Client: How can a binder cover a surface that mixes greasy side chains, glycines with no side chain to grip, and charged or polar loops? That is the problem posed by this DinB-like domain-containing protein from Flavobacterium.

The target is: MDITFDITLSSRNNLLAILDTHSLEQLNEIPIGFSNNLIWNVAHVIVVQQMLLYHLSGLPMVIPDELVSRYKRGTRPEKNCTVEELVQIKEFLFSTLEHTKNDFMDGVFENYNAFTTTSGFTVKNVHDAARFNIFHEGVHMGIILQLKKRV

The starting 64-residue minibinder is: MKSFFEKFFEFVSSEEKAYLFIVYLAYAYGDDDDDDDDDDLFQFFSNNDEAYDQAYEEFQRLLQ

Backbone model:
């Protein structure tokens, strides 16, 4: 079993804890000096994991196109996340990870569209992408820890 | 000199510590206002071996 998925699960549990310990108002607040909020960072983690592993593998993502367009790189909160959307995001925290674990076990990932990050690291395959995703989730957790002090 | 990612993947034998180190770096040194913080953090530590080593020592002290 890949340790990478155990660490990703720990990350997703930490993100759920953020959602469960803050009110919807706090999750939607954009603190002074910030360009996004707690809920944006959580949903962004979900979207980017799907893009890194599925979109770059030429495979369909298992999240709605609206979630991608709202929370992908380069976006900002434009409308409040509703209670219904929050429930959906909580479900995706774990369903996207479980789906990915099953697809790795079933050998679904065959081809990967390699890319090079701005710092010069090349993500060559889906295994590298899963490890890069741990880094990305950690960055956004650190940002969340700053944001939560302001809400 | 080694890039931030090369140092990170040499750290791979304890992926849990690697995740926690990334959380620490983003919390302690990350910018506060856009979704490009991960690229800026990468560039800063990729170009500054002394800052990276100092941050790692601080992180290890926090672990125990």
């Amino acid at each position: 079993m890949d340790i990478t998925f155990d660490i990703t699960l720990s990350s997703r549990n930490n993100l759920l804890a953020i959602l469960d310990t803050h009110s919807l108002e706090q999750l939607n607040e954009i603190p002074i000096g910030f360009s996004n909020n707690l809920i944006w960072n959580v949903a962004h983690v979900i979207v980017v994991q799907q893009m890194l592993l599925y979109h770059l593998s030429g495979l369909p993502m298992v999240i709605p196109d609206e979630l991608v367009s709202r929370y992908k790189r380069g976006t900002r909160p434009e409308k409040n996340c509703t209670v219904e959307e929050l429930v959906q995001i909580k479900e995706f925290l774990f369903s996207t990870l479980e789906h990915t674990k099953n697809d790795f076990m079933d050998g679904v990932f065959e081809n990967y569209n390699a890319f090079t990050t701005t710092s010069g690291f090349t993500v060559k395959n889906v295994h590298d992408a899963a490890r890069f995703n741990i880094f990305h989730e950690g960055v956004h957790m650190g940002i969340i820890l700053q944001l939560k002090k302001r809400v | 000199m080694k890039s931030f990612f090369e140092k990170f993947f040499e750290f791979v034998s304890s992926e849990e510590k690697a995740y926690l180190f990334i959380v620490y770096l983003a919390y302690a040194y990350g910018d506060d206002d856009d979704d490009d913080d991960d690229d800026d953090l990468f560039q800063f530590f990729s170009n500054n071996d002394e800052a990276y080593d100092q941050a790692y020592e601080e992180f290890q002290r926090l672990l125990q």

Consultant: Every structure here is a prediction, and every verdict on binding is computed from those structures rather than measured. The binder's second helix lies along the target helix bearing Phe135, Gly138 and Gly142, and an aspartate-rich stretch reaches target Ser35 and Arg73. Substitutions are always in the binder, and each variant is built on and compared with the best design so far, the template.

Client: Phe42 touches target Ser119, Phe132 and Phe135. Is binding better after Phe42→Tyr, or not?

Consultant: Not better; it is predicted to be about unchanged, so the template stays. Tyr42 keeps only the Ser119 contact, suggesting that the aromatic contacts here are dispensable.

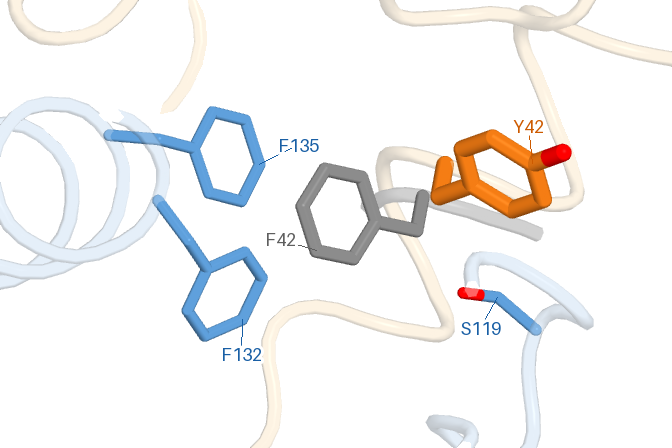
Phe42→Tyr, with the old side chain gray, the new one orange, and target Ser119, Phe132 and Phe135 blue. Each close-up shows one of several predicted models, with close polar atoms joined by dashes; only those that persist from model to model count as bonds in the text.

Client: Ile22 touches target Phe135, Gly138 and Val139, Tyr27 hydrogen-bonds to target Lys149, Asp32 meets target Phe34, and Ser3 has no steady partner. Is binding impaired by Ser3→Ala/Ile22→Leu/Tyr27→Arg/Asp32→Glu?

Consultant: Yes, impaired in the prediction, with no reliable placement of the binder. Arginine might be repelled by Lys149, but no substitution is isolated.

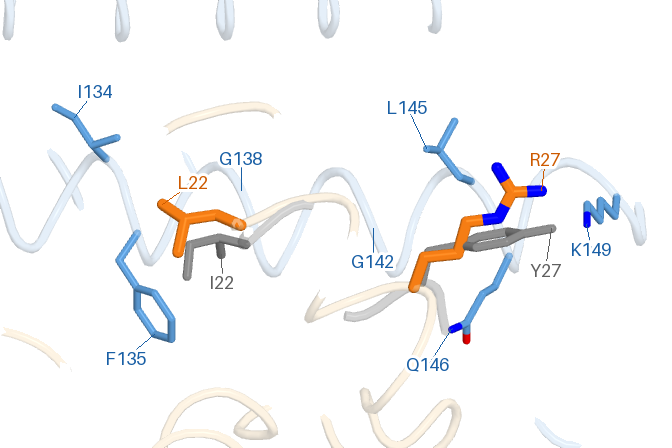
Tyr27→Arg/Ile22→Leu beside target Phe135, Gly138, Gln146 and Lys149.

Client: Suppose Asp32→Tyr alone is introduced at that loop contact with target Phe34. What happens to binding?

Consultant: It is expected to improve, and this becomes the template. Tyr32 keeps Phe34, reaches target Ile143 and Gln146, and makes a backbone hydrogen bond with target Ser35. The ring probably bridges the target's loop and helix as a short carboxylate cannot.

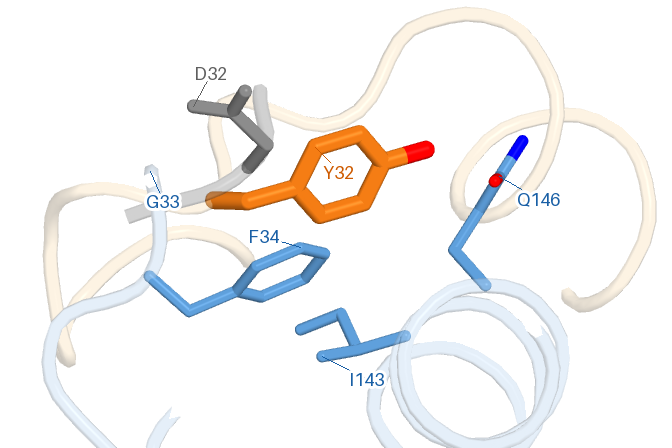
Asp32→Tyr beside target Phe34, Ile143 and Gln146.

Client: Val23 rests on target Gly138 and Met141, Ala26 on target Val139 and Gly142, and Tyr27 on target Gly142, Leu145 and Gln146. Is Val23→His/Ala26→Asn/Tyr27→His favourable for binding?

Consultant: No, it is predicted to be strongly unfavourable, and no dependable complex emerges. Larger polar groups at 23 and 26 may lack both room and hydrogen-bond partners.

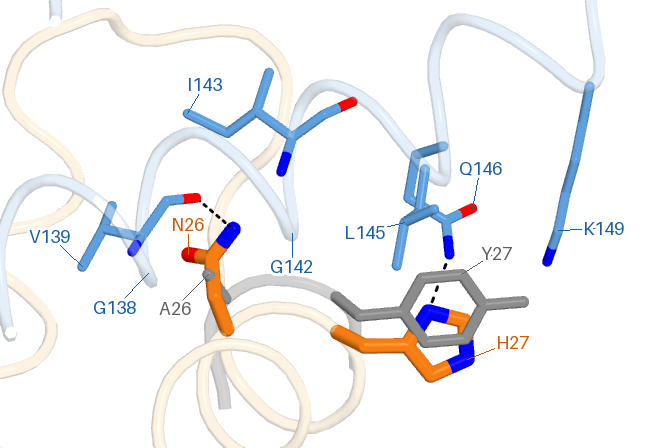
Tyr27→His/Ala26→Asn beside target Val139, Gly142 and Gln146.

Client: Tyr27 reaches target Lys149, Tyr32 covers target Phe34, and Asp35 only grazes the target around Trp40. Is Tyr27→Gln/Tyr32→Asn/Asp35→Phe neutral for binding?

Consultant: No, it is computed to be detrimental, and the binder's position becomes uncertain. Trading both rings for smaller amides plausibly sacrifices nonpolar contact.

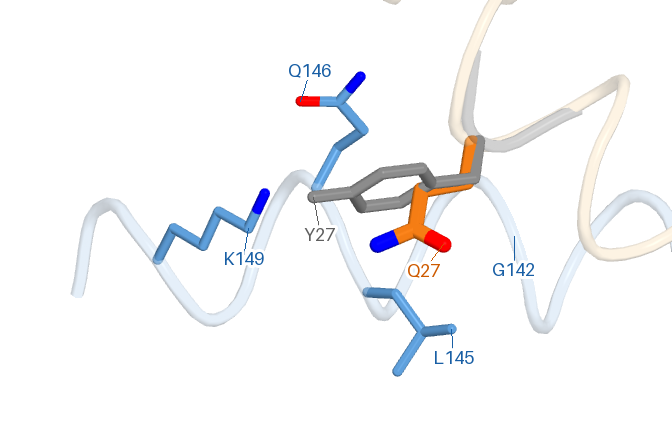
Tyr27→Gln beside target Gly142, Leu145, Gln146 and Lys149.

Client: Phe5 touches target Phe121, Phe132 and Phe135, Tyr19 touches target Ile7, Ser11, Ile134 and Gly138, and Asp33 has a backbone hydrogen bond to target Ser35. Is binding better after Phe5→Tyr/Tyr19→Asp/Asp33→Ser?

Consultant: No, it is predicted to be far worse, without a trustworthy arrangement. I suspect the charge replacing a ring between the target isoleucines, though the other substitutions may contribute.

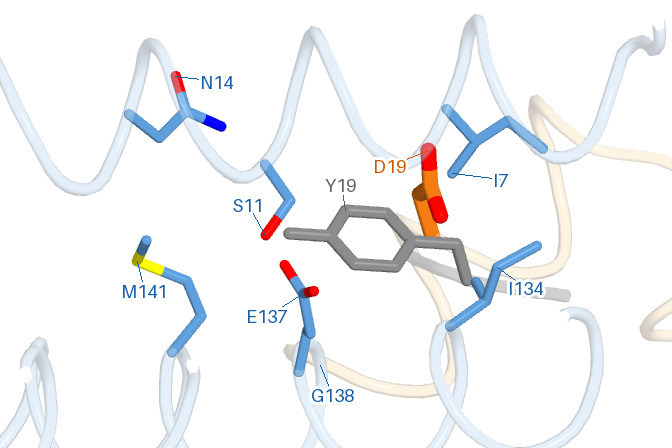
Tyr19→Asp laid onto the earlier design's pose, beside target Ile7, Ser11 and Ile134.

Client: Glu15 and Asp39 form salt bridges with target Arg131 and Arg73 respectively, while Phe5 and Tyr32 meet target phenylalanines. Is binding impaired by Phe5→Tyr/Glu15→Trp/Tyr32→Ser/Asp39→Gln?

Consultant: Yes, modelled binding is impaired. Tyr5 keeps its aromatic neighbours and Trp15 touches target Ile3, Ile7 and Arg131, but both salt bridges vanish and Ser32 misses target Ile143 and Gln146. Those losses probably outweigh the new contacts.

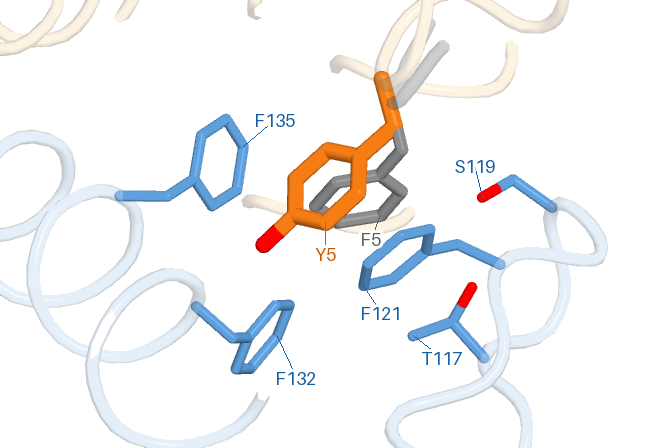
Phe5→Tyr beside target Phe121, Phe132 and Phe135.

Client: Tyr19 and Ile22 flank target Gly138, Asp36 touches target Arg73, and Phe42 touches target Phe135. Suppose Tyr19→Phe/Ile22→Leu/Asp36→Met/Phe42→His is introduced. What happens?

Consultant: Predicted binding weakens greatly. The first two substitutions look conservative, yet they remove a hydroxyl and move a branch point. Without a settled complex, contacts cannot identify the cause.

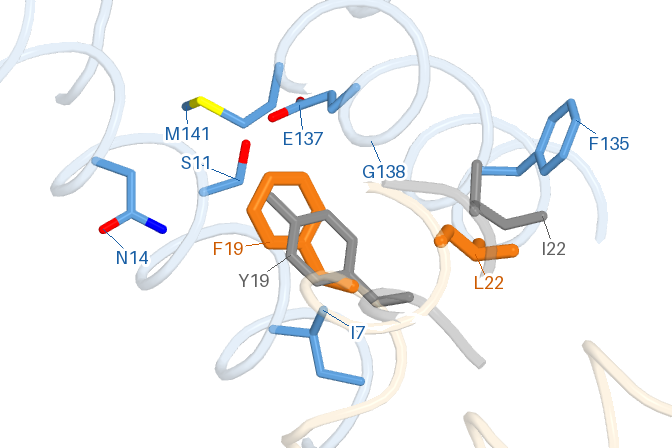
Tyr19→Phe/Ile22→Leu beside target Ile7, Asn14, Phe135 and Gly138.

Client: Is Asp33→Tyr/Phe42→Tyr favourable, given that the old residues meet target Ser35 and Phe135 respectively?

Consultant: It is predicted to be neutral, neither favourable nor harmful, and is not kept. Tyr33 touches target Gly33 and Tyr42 target Phe132, apparently an even trade.

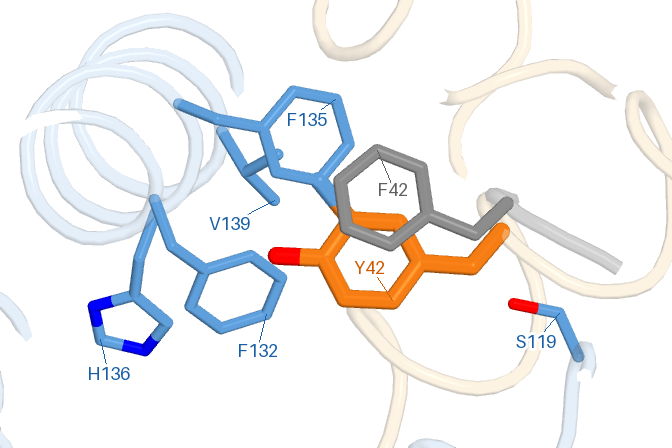
Phe42→Tyr beside target Ser119, Phe132 and Phe135.

Client: Glu15 pairs with target Arg131, Tyr19 covers target Ile7, and Tyr32 covers target Phe34. Is Glu15→Gln/Tyr19→Arg/Tyr32→Arg a neutral change?

Consultant: No, it is computed to be highly detrimental, leaving the binding geometry unresolved. Arginines probably suit these largely nonpolar patches poorly, and glutamine cannot form a salt bridge.

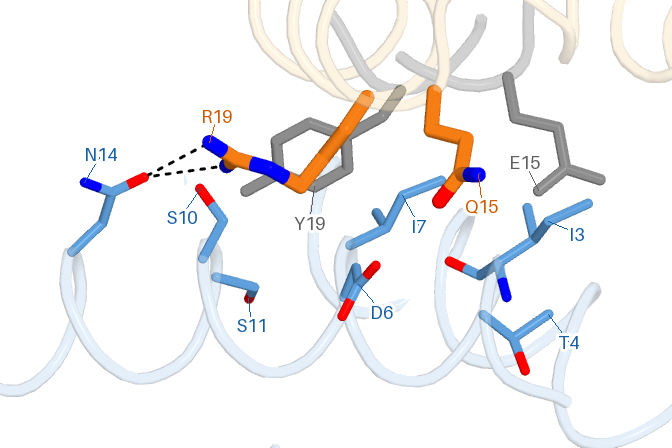
Tyr19→Arg/Glu15→Gln beside target Ile3, Ile7 and Ser11.

Client: On the Tyr32 template, where Phe42 touches target Phe135, is binding better after Phe42→Tyr alone?

Consultant: Not better; the prediction is essentially unchanged, and so the template stays. Tyr42 shifts to target Ser119, again suggesting that either ring serves.

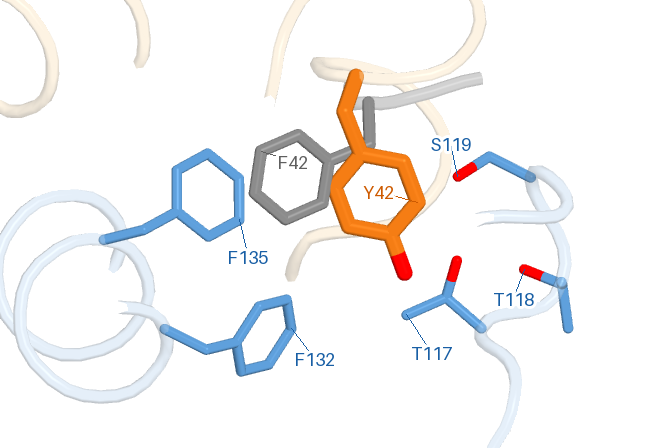
Phe42→Tyr beside target Thr117, Ser119 and Phe135.

Client: Ile22 lies against target Phe135, Gly138 and Val139, and Ala26 against target Val139 and Gly142. Is binding impaired by Ile22→Ala/Ala26→Gly?

Consultant: Not at all; predicted binding is enhanced, and both enter the template. Ala22 retains Phe135 and Gly138, Gly26 only brushes the surface, and binder Tyr19 gains a hydrogen bond to target Asn14. Less bulk may let the helices settle together, though neither substitution can be credited alone.

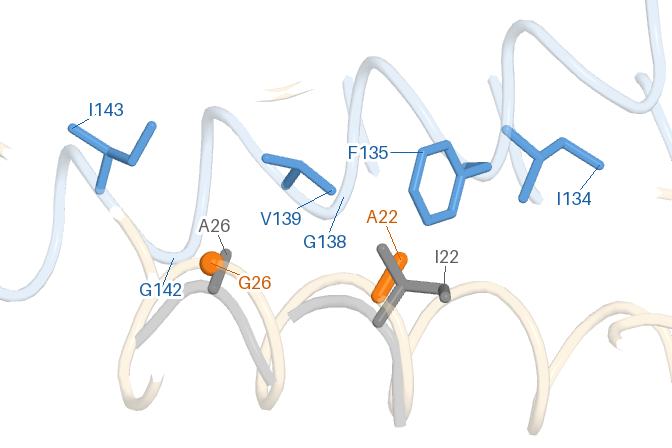
Ile22→Ala/Ala26→Gly beside target Phe135, Gly138, Val139 and Gly142.

Client: Gly26 skims target Gly142, Phe42 now meets target Ser119 and Phe121, and Asp37 and Tyr52 lack steady partners. What happens if Gly26→Ala/Asp37→Val/Phe42→Tyr/Tyr52→Phe is introduced?

Consultant: Binding is expected to improve, and all four are carried forward. Ala26 regains target Val139 and Gly142, Val37 meets target Ile143, and Tyr42 touches target Thr117, Phe132 and Phe135. Phe52 stays out of the interface. Added nonpolar contact is a plausible reason, and alanine also favours a helix more than glycine does.

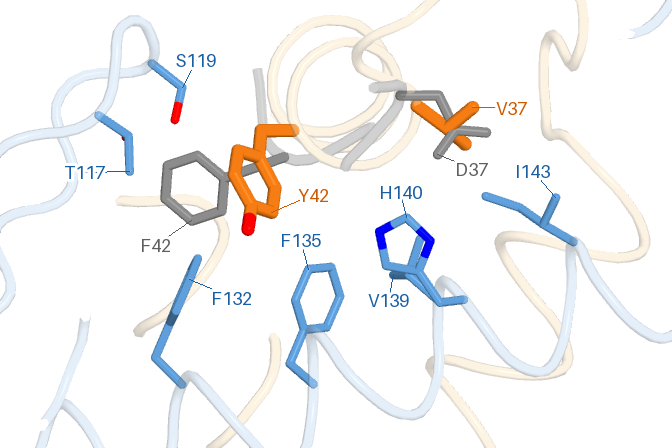
Phe42→Tyr/Asp37→Val beside target Thr117, Phe132, Phe135 and Ile143.

Client: Ser3 touches target Phe121, Glu6 grazes it, and Ala26 faces target Val139 and Gly142. Is Ser3→Trp/Glu6→Phe/Ala26→Asn favourable?

Consultant: No, it is very unfavourable in the prediction, with no credible placement. Asn26 appears in a second poor variant, which suggests crowding, but the new rings could also be responsible.

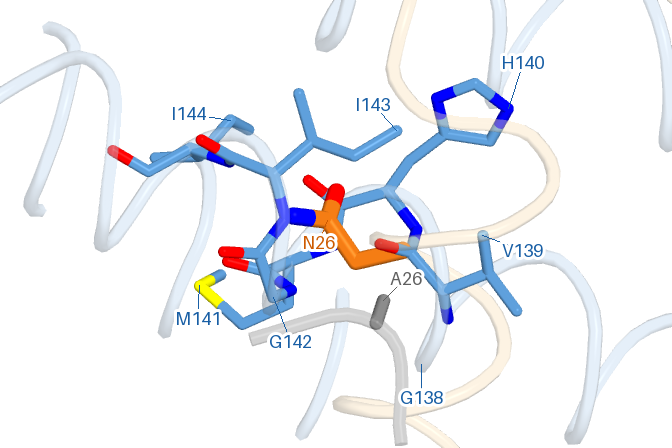
Ala26→Asn laid onto the earlier design's pose, beside target Val139, Gly142 and Ile143.

Client: Val23 touches target Gly138 and Met141, Tyr27 target Leu145, Gln146 and Lys149, Val37 target Ile143, and Leu41 target Val139. Is Val23→Phe/Tyr27→Met/Val37→Ser/Leu41→Ile neutral?

Consultant: No, it is severely detrimental to modelled binding. Met27 loses Leu145 and Lys149, Ser37 hardly reaches Ile143, and Ile41 keeps Val139. Phe23 adds target Gly142 and Leu145, but its bulk may hold the helices apart. Touching more residues need not mean fitting better.

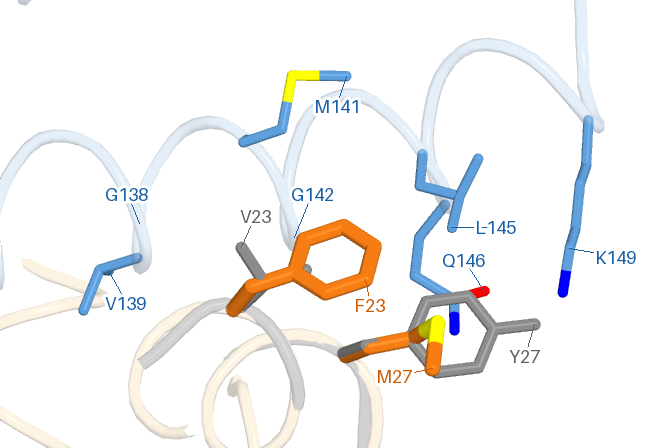
Val23→Phe/Tyr27→Met beside target Gly138, Met141, Leu145 and Lys149.

Client: Phe9 meets target Arg131, Glu15 hydrogen-bonds to target Thr4, Glu16 touches target Ile7, and Ala22 faces target Phe135 and Gly138. Is binding better after Phe9→Glu/Glu15→Val/Glu16→Leu/Ala22→Tyr?

Consultant: No, it is predicted to be much worse, with no well-defined complex. Tyrosine probably cannot fit at 22, and valine's side chain cannot hydrogen-bond to Thr4.

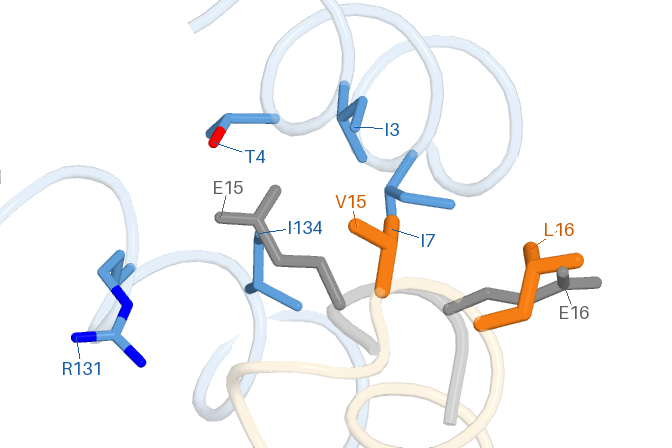
Glu15→Val/Glu16→Leu laid onto the earlier design's pose, beside target Thr4, Ile7 and Arg131.

Client: Tyr27 hydrogen-bonds to target Lys149, and Asp36 forms a salt bridge with target Arg73. Is binding impaired by Tyr27→Phe/Asp36→Leu?

Consultant: Yes, computed binding is impaired. Phe27 still covers target Leu145 and Gln146, and Leu36 touches Arg73, but both polar links disappear. One or both probably matter, even though binder Asp39 now pairs with Arg73.

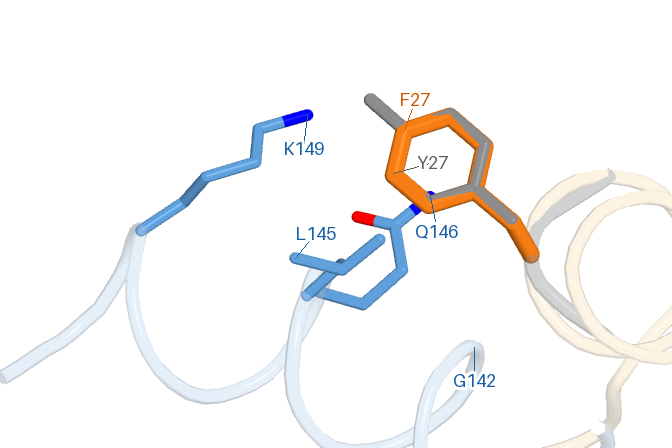
Tyr27→Phe beside target Leu145, Gln146 and Lys149.

Client: Phe5 sits among target Phe121, Phe132 and Phe135, Glu15 meets target Ile3, Thr4 and Ile134, and Val23 meets target Gly138 and Met141. Suppose Phe5→Leu/Glu15→Asp/Val23→Ala is introduced. What follows?

Consultant: Binding is predicted to improve, making this the template. Leu5 keeps the same phenylalanines. Asp15 hydrogen-bonds to the Thr4 backbone and touches target Ile7, despite the like charge of target Asp2 nearby. Ala23 makes a backbone hydrogen bond with Gly138, while binder Tyr19 and Tyr27 gain target Met141 and Gly142 respectively. Together, the smaller residues seem to allow a closer fit.

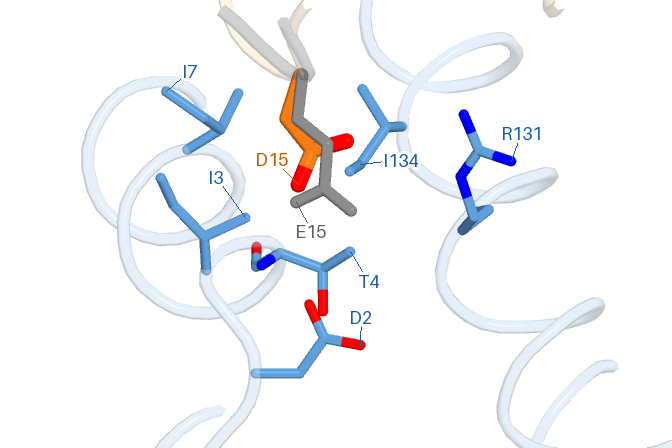
Glu15→Asp beside target Asp2, Thr4, Ile7 and Ile134.

Client: Asp31 has no steady partner, Asp34 brushes target Ser35, and Asp39 hydrogen-bonds to target Thr118. Is Asp31→Asn/Asp34→Ala/Asp39→Glu favourable?

Consultant: Yes, favourable by prediction, and it is kept. Glu39 holds Thr118 while forming a salt bridge with target Arg73, Ala34's backbone hydrogen-bonds to Ser35, and Asn31 remains unengaged. Glutamate's extra reach may help, as may less crowding of negative charge in the loop.

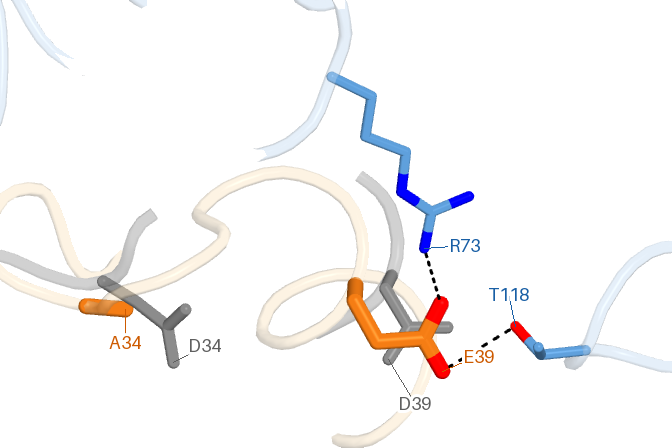
Asp39→Glu/Asp34→Ala with target Arg73 and Thr118.

Client: Which design comes out best overall?

Consultant: That variant, whose modelled interface is confident and whose predicted binding is far better than at the start: MKSFLEKFFEFVSSDEKAYLFAAYLAYAYGNYDADDVDEDLYQFFSNNDEAFDQAYEEFQRLLQ

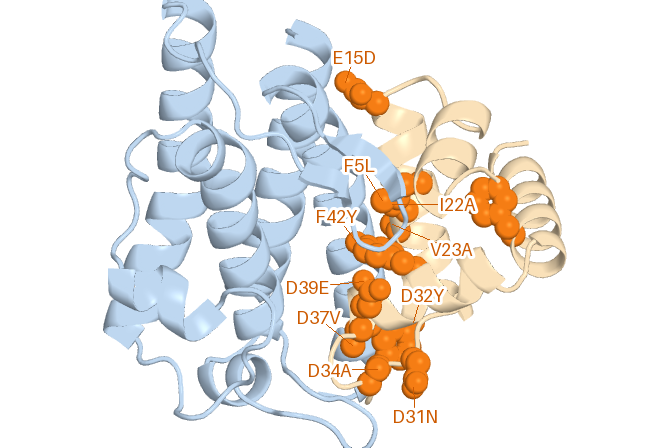
The whole final complex, with the target pale blue, the binder pale orange, and side chains that differ from the start as orange spheres.

Client: What does this target want from a binder?

Consultant: The predictions favour small residues flanked by tyrosines. Alanines at binder positions 22, 23 and 26 lie over the flat patch around target Gly138 and Gly142. On either side, Tyr19 and Tyr27 combine ring contact with hydrogen bonds to target Asn14 and Lys149. Binder Tyr32, the only gain traced to a single substitution, spans target Phe34 and Ile143.

Around that core, they favour nonpolar side chains at binder 5 and 9 for the target's phenylalanines, and at 37 and 41 for target Ile143 and Val139. Acidic residues suit position 15, near target Thr4, and positions 36 and 39, near target Arg73. Position 42 takes phenylalanine or tyrosine.

They disfavour bulky or polar residues at 22, 23 and 26, charge at 19, and replacing the tyrosines at 27 and 32, although these warnings rest on substitutions made in groups.